Engineer: This site on a universal stress protein from a Betaproteobacteria bacterium mixes an open strand edge, greasy methionines and leucines, and several arginines and lysines. How does a small binder satisfy all three kinds of chemistry? Here is our 63-residue minibinder alongside its partner.

Target: MFKHYLIPVDDYTVEHADFPRLSAMAQRDSAKITLAHVSDPLPAVFYLQNGFGGDYITVPDHRRACESYAAKMFRSVAEKLSPSVKVSHVHVFNSDITAGILEAAEKSGADVILMNSHKRSGFKALLMGSETREVMADSRLPVLVL

Starting design: SVIEKLKERYGDKGVIVIYNDDDDEDEIILRANRKLAKLDDDDIDDIIIIFMNPEWLKKKEQQ

The predicted pose of the binder on its target:
Amino acid sequence: MFKHYLIPVDDYTVEHADFPRLSAMAQRDSAKITLAHVSDPLPAVFYLQNGFGGDYITVPDHRRACESYAAKMFRSVAEKLSPSVKVSHVHVFNSDITAGILEAAEKSGADVILMNSHKRSGFKALLMGSETREVMADSRLPVLVL
Amino acid sequence: SVIEKLKERYGDKGVIVIYNDDDDEDEIILRANRKLAKLDDDDIDDIIIIFMNPEWLKKKEQQ
């Protein structure tokens, strides 16, 4: 049914996602995966550092650090996925995480967005973080919550 | 139909939730949770909840 998954990744995803399950889903669907990461182009720390003088991090330095961090994260996640699954990456800069995820889906040509939930064994209640709720509400693509 | 294809692909493990842009987020989630409450406990870890809007569904049916 779906042939191109967009999967947002962050530190939580690296530690908690069910990569065997994601691989099995992609294999069954013959789908490719695009991993997406959203970085803040102008975090609040820039304004605190620059507003009081002293040493500071430039915008280009911050962007290079984000790119390096994203590359390491993409490699770590890709290593946890089955080698039979075709994996691509997209790194987006946006101060709004939800907008960044939706932008990544558009740029990659994904046909579905996969989000994690905080399900608990034995509980029949969907626990969703604010980012997952916002993506669900704003997405033009289907959103699968695992 | 698209809905039939989704049910065939995901079976009892797939919970389909269709919502409009105007729907309240809390009501959408409550609707999903009511569907989850009807499932057996041994299925809960494998559940996939599929959120989609009618506009996407309409476009997909026309293709």

Analyst: Every structure and outcome here is computed, so no statement about binding rests on experiment. The binder's second strand pairs with target V143 and V145. Its first helix lies by target M1, F2, R28 and D29, while its second runs from the target helix bearing R133 and M136 to the loop bearing K124 and L126. Each mutant is compared with the current lead, initially the starting design.

Engineer: What do V2L and I49L do?

Analyst: Predicted binding is weaker. L2, in the first helix, only grazes target M1. L49 keeps its strand pairing and its contact with target L126, but binder F51 loses L126. Either change could be responsible.

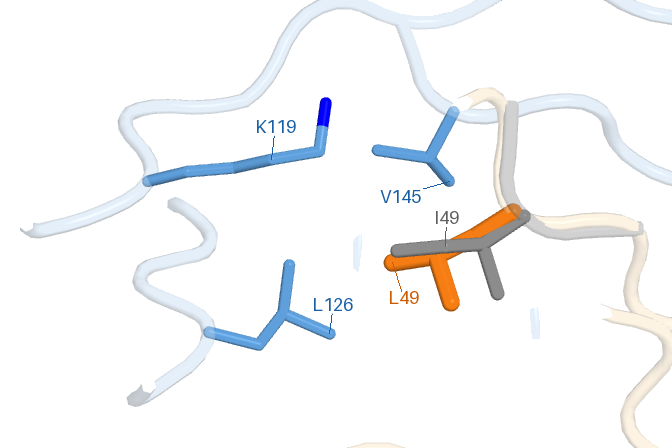
I49L beside target K119, L126 and V145, with the old side chain gray, the new one orange and target residues blue. Only one of the repeated predictions is pictured each time, with dashes for its possible hydrogen bonds; the text counts only contacts that most of the models share.

Engineer: And E25Y with I48F?

Analyst: This mutant underperforms in silico. On the second helix, Y25 trades target A137 for M128, R133 and M136, while its neighbours I28 and I29 lose contacts there. In the strand, F48 retains target L144 and L146 but loses M25. The rings may disturb an existing fit.

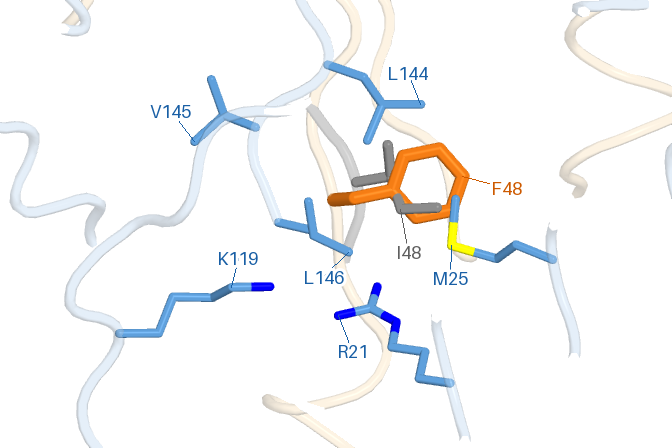
I48F near target M25, L144 and L146.

Engineer: What about I44L and D46Y, in the loop before that strand?

Analyst: The pair is predicted to be deleterious. Residue 44 moves from target K124 to F123, and Y46 keeps the backbone hydrogen bond to target R21. Removing an acid near that arginine may matter, but the contacts give no clear cause.

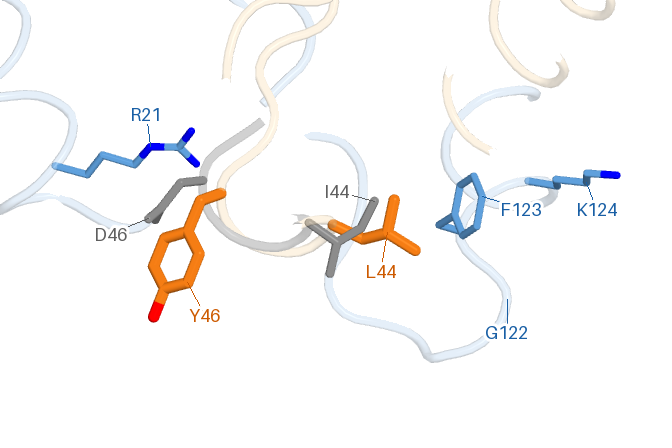
I44L and D46Y with target R21, F123 and K124.

Engineer: How do D45A and F51Y fare?

Analyst: Predicted binding is much weaker. Loop residue 45 merely brushes target R21 in either form. Strand residue F51 lies against target L126, M136 and V145, and tyrosine keeps only M136 of these, though strand pairing survives. A hydroxyl probably suits this oily pocket poorly.

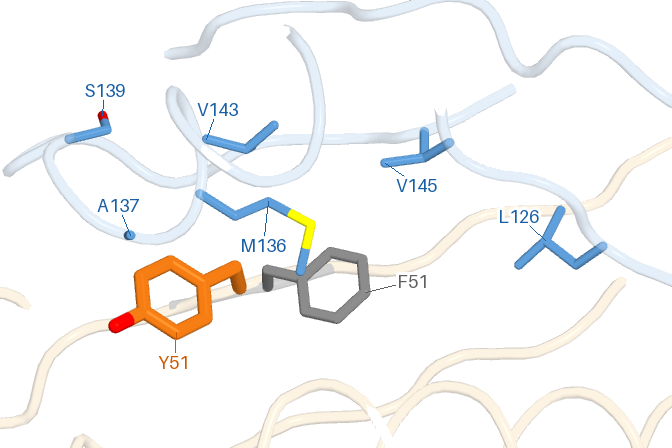
F51Y among target L126, M136, V143 and V145.

Engineer: Does I29V with D46N make a difference?

Analyst: It is predicted to be neutral, so the current lead stays. The shorter V29, in the second helix, loosens contact with target M128 and R133. N46 keeps its backbone bond to target R21, and binder D45 adds one. The charge at 46 seems dispensable here.

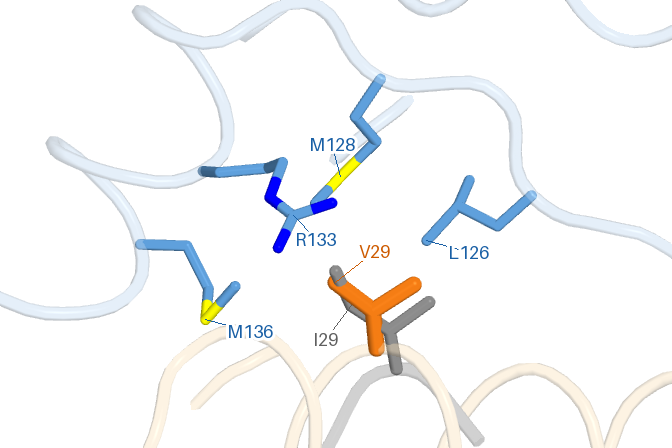
I29V facing target L126, M128, R133 and M136.

Engineer: And D46S with E55T?

Analyst: Predicted binding is about unchanged, and neither is kept. Serine also preserves the bond to target R21, as a backbone interaction allows. T55, in the third helix, gives up the salt bridge to target R140. Binder Y19 loses target M136 while Y10 gains M1 and F2, so losses and gains may cancel.

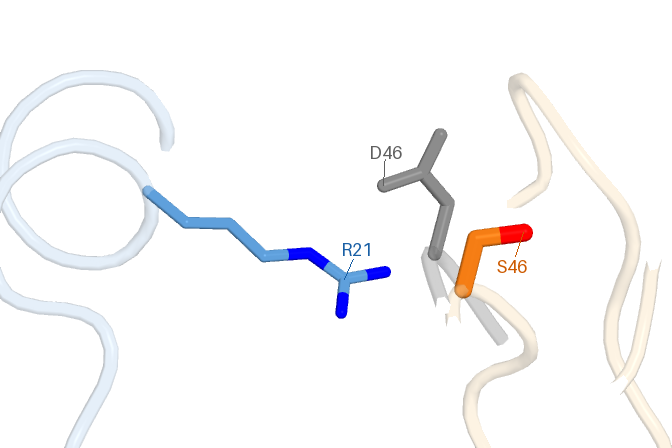
D46S next to target R21.

Engineer: What happens with I50Q and M52H?

Analyst: They are predicted to destabilize the complex severely. The original strand residues cover target L144 and P142, respectively. The mutant has no reliable modelled placement, so its contacts cannot be read. Putting polar groups over those nonpolar residues is a plausible cause.

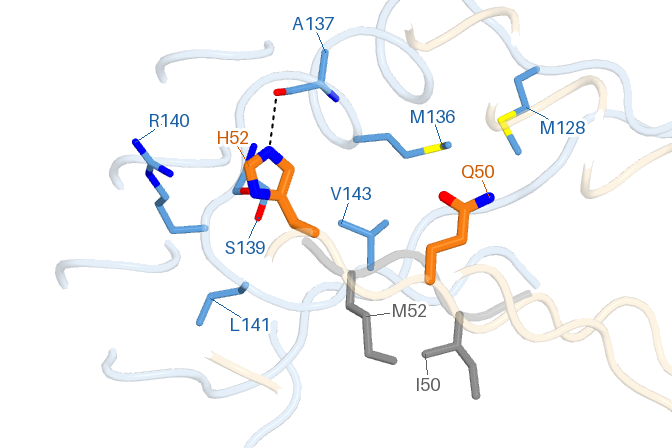
I50Q and M52H with target residues including M136, R140 and V143.

Engineer: How about E25N and F51Q?

Analyst: The mutant underperforms in silico. N25 moves from target A137 to R133 and E134. Q51 keeps the strand pairing and adds a hydrogen bond to the target M136 backbone, but loses side-chain contact with L126 and V145. That bond apparently cannot replace the ring's coverage, though E25N may contribute.

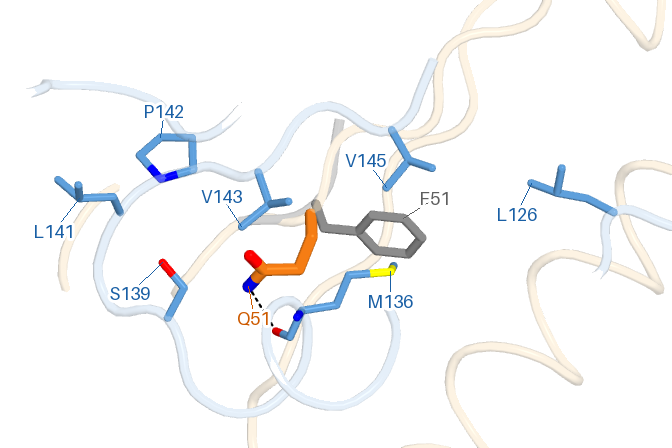
F51Q near target L126, M136, V143 and V145.

Engineer: What follows from L36E and D40S?

Analyst: A large drop in predicted binding. L36, in the second helix, rests on target L126, whereas glutamate finds no lasting partner. Loop residue 40 loses its faint touch on target K124. The binder repositions, and its D26 loses the salt bridge to target R133. I suspect the swap of leucine for a charge.

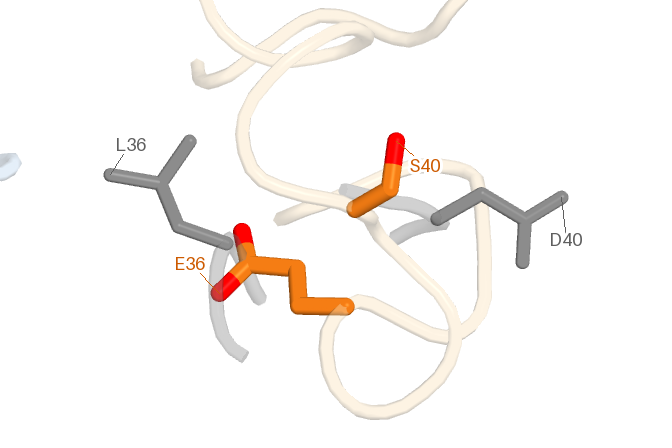
L36E and D40S with the old binder overlaid on the new pose and no target residue near enough to draw.

Engineer: Where do L6F and I48L leave us?

Analyst: With weaker predicted binding. In the first helix, F6 keeps target M1 but exchanges F2 for L144. L48 keeps target M25, L144 and L146 and adds R21. Contacts shift both ways elsewhere and do not explain the result.

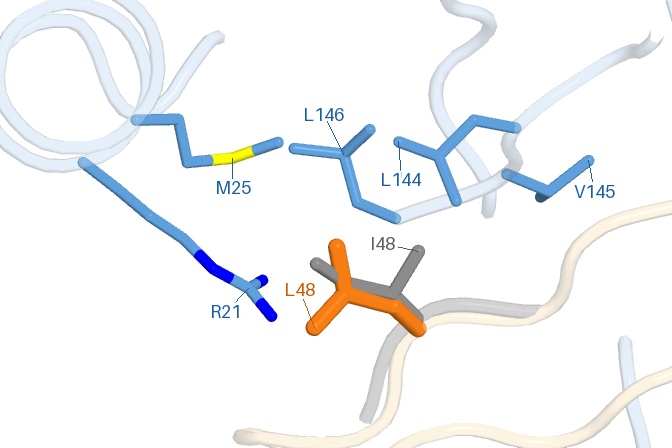
I48L beside target R21, M25, L144 and L146.

Engineer: Consider R9Y with Y19H.

Analyst: Together they are predicted to be deleterious. R9, in the first helix, forms a salt bridge with target D29 despite sitting near the positive R28. Tyrosine removes that repulsion but leaves a hydrogen bond in place of the bridge. In the first strand, H19 loses tyrosine's hold on target M136. Either loss could count.

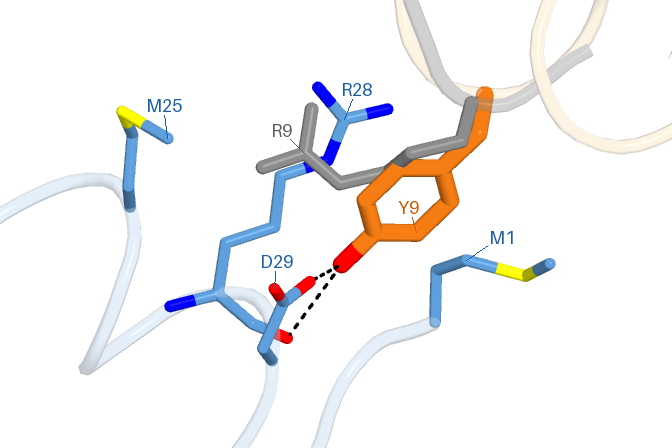
R9Y with target M1, R28 and D29.

Engineer: What do D41E and I49V give?

Analyst: This mutant outperforms in silico and becomes the current lead. Loop residue 41 swaps its salt bridge with target K124 for a backbone hydrogen bond. V49 keeps target L126 and the pairing with V145. Valine, like isoleucine and unlike leucine, branches at the beta carbon, which suits strands. Still, neither change can claim the gain alone.

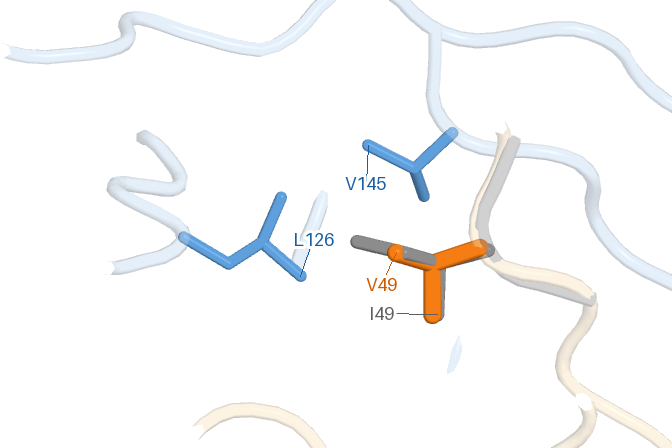
I49V against target L126 and V145.

Engineer: On that background, what about R9Y and D46E?

Analyst: Predicted binding is far weaker. Y9 again replaces the salt bridge to target D29 with a hydrogen bond. E46 keeps its backbone bond to target R21, while binder E41 loses its own to K124. The size of the drop is not obvious from these contacts.

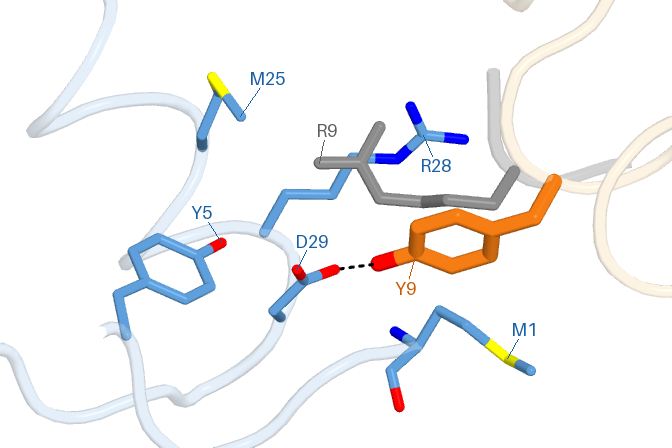
R9Y near target M1, M25, R28 and D29.

Engineer: And R9Y with N53H?

Analyst: The pair is predicted to destabilize the complex. Y9 hydrogen-bonds to target M1, R28 and D29, but cannot pair charges. H53, in the loop after the second strand, loses asparagine's slight contact with target R140, and binder Y19 lets go of target M136.

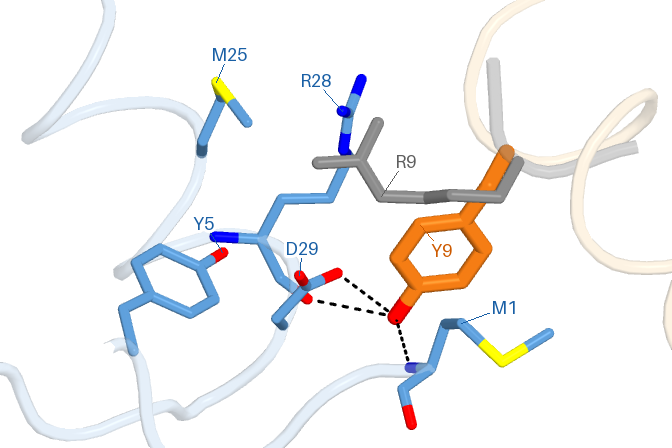
R9Y alongside target M1, Y5, R28 and D29.

Engineer: How does R9K with F51I compare?

Analyst: It underperforms badly in silico. Lysine preserves the salt bridge to target D29. I51 keeps the strand pairing and target M136, but loses side-chain contact with L126, M128 and V145. I infer that this pocket needs the ring's reach as well as hydrophobicity, although R9K is not cleared.

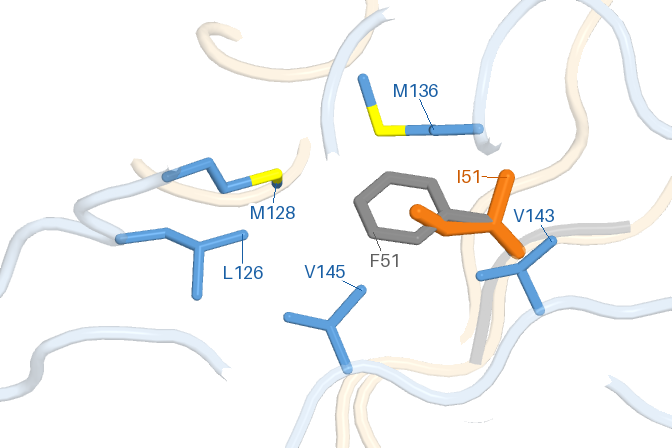
F51I among target L126, M128, M136 and V145.

Engineer: What about Y19H with N53H?

Analyst: Predicted binding is stronger, and both changes join the current lead. H19 retains tyrosine's contact with target M136 and the hydrogen bond to its backbone, and also reaches A137. H53 now lies against target R140. Compact polar rings may suit this rim. Each change underperforms when paired with R9Y, so context seems to matter.

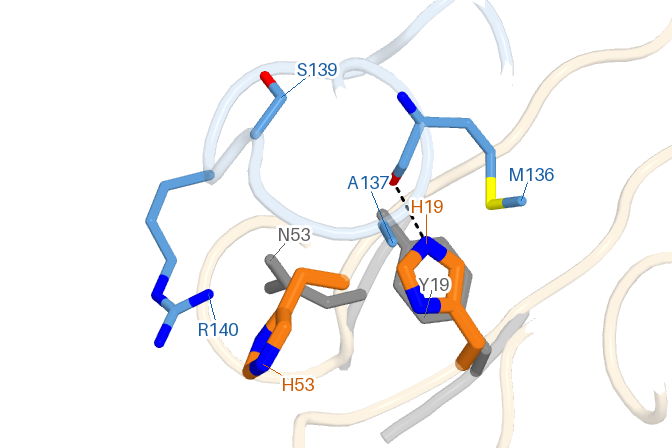
Y19H and N53H by target M136, A137 and R140.

Engineer: Do I44L and V49T alter anything?

Analyst: They are predicted to be neutral and are not carried forward. L44 stays against target K124. T49 keeps target L126 and the pairing with V145. Threonine has nearly valine's shape, which fits the idea that beta branching matters here.

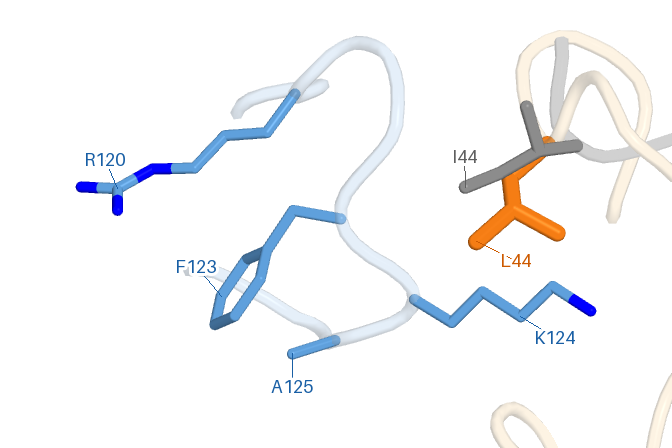
I44L near target F123, K124 and A125.

Engineer: And R9Y with N33D?

Analyst: That combination is predicted to be strongly deleterious. N33, in the second helix, touches target A125 and hydrogen-bonds to the L126 backbone. Aspartate holds neither, perhaps because it cannot donate that bond and brings a charge. Y9 lacks the bridge to target D29, the binder moves, and H19 loses target M136 and A137.

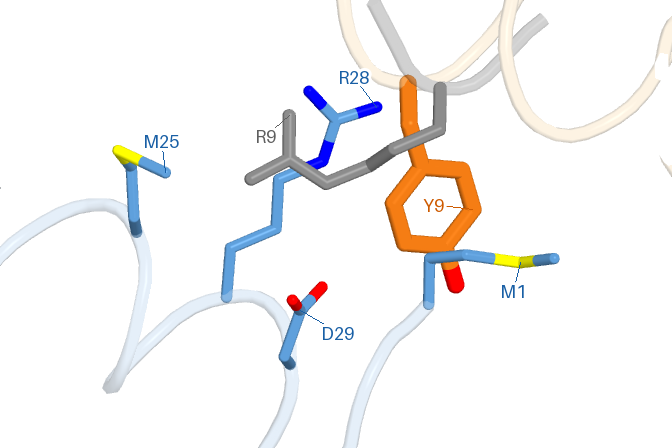
R9Y with target M1, M25, R28 and D29.

Engineer: What do E8Q and N33F do?

Analyst: Predicted binding stays about level, so the current lead stands. Residue 8, in the first helix, skims target R28 either way. F33 gives up the hydrogen bond but lies against target K124 and L127, while binder L36 and I44 switch to target F123. New nonpolar contact may make up for the lost bond.

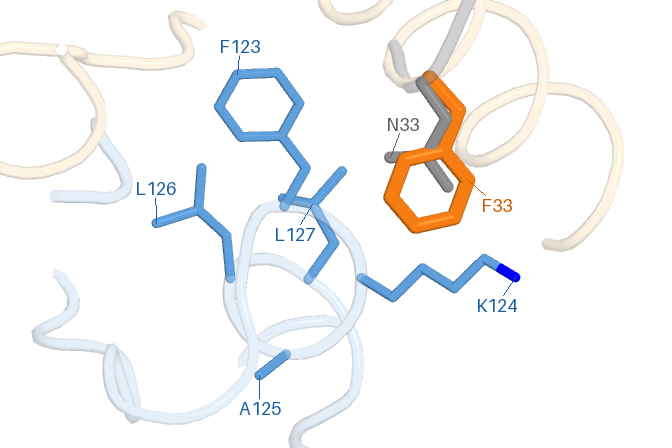
N33F beside target F123, K124, L126 and L127.

Engineer: Which design comes out best overall?

Analyst: The one carrying Y19H, D41E, I49V and N53H. It outperforms the start in silico, with a confidently modelled interface.

Final design: SVIEKLKERYGDKGVIVIHNDDDDEDEIILRANRKLAKLDEDDIDDIIVIFMHPEWLKKKEQQ

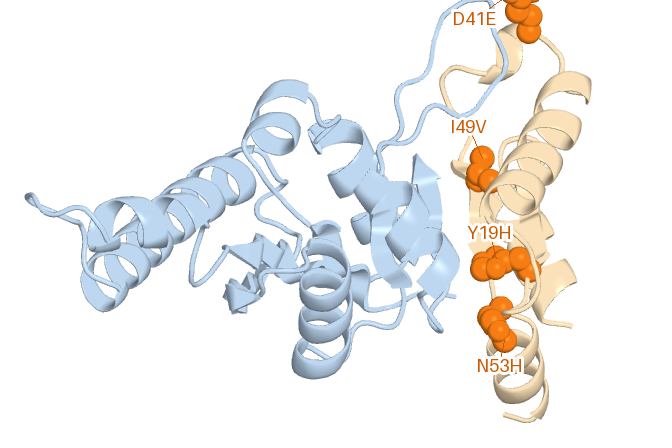
The final complex, target in pale blue and binder in pale orange, with side chains that differ from the start as orange spheres.

Engineer: So what does this target want from a binder?

Analyst: Since the changes come in pairs, lessons about single positions are inferences. The predictions favor a hydrophobic strand paired with target V143 and V145. That means isoleucine at binder 48 and 50 over target L144, a beta-branched residue at 49, methionine at 52 by target P142, and especially phenylalanine at 51, spanning target L126, M136 and V145.

Around that strand, they favor binder L36 on target L126, L6 on target M1 and F2, and arginine at 9 opposite target D29. Histidines at 19 and 53 work together by target M136 and R140. Position 33 accepts asparagine or phenylalanine, and 46, which binds through its backbone, tolerates small polar residues.

The predictions argue against polar replacements at 50 to 52, isoleucine at 51, acids at 33 or 36, longer side chains at 46, and tyrosine at 9.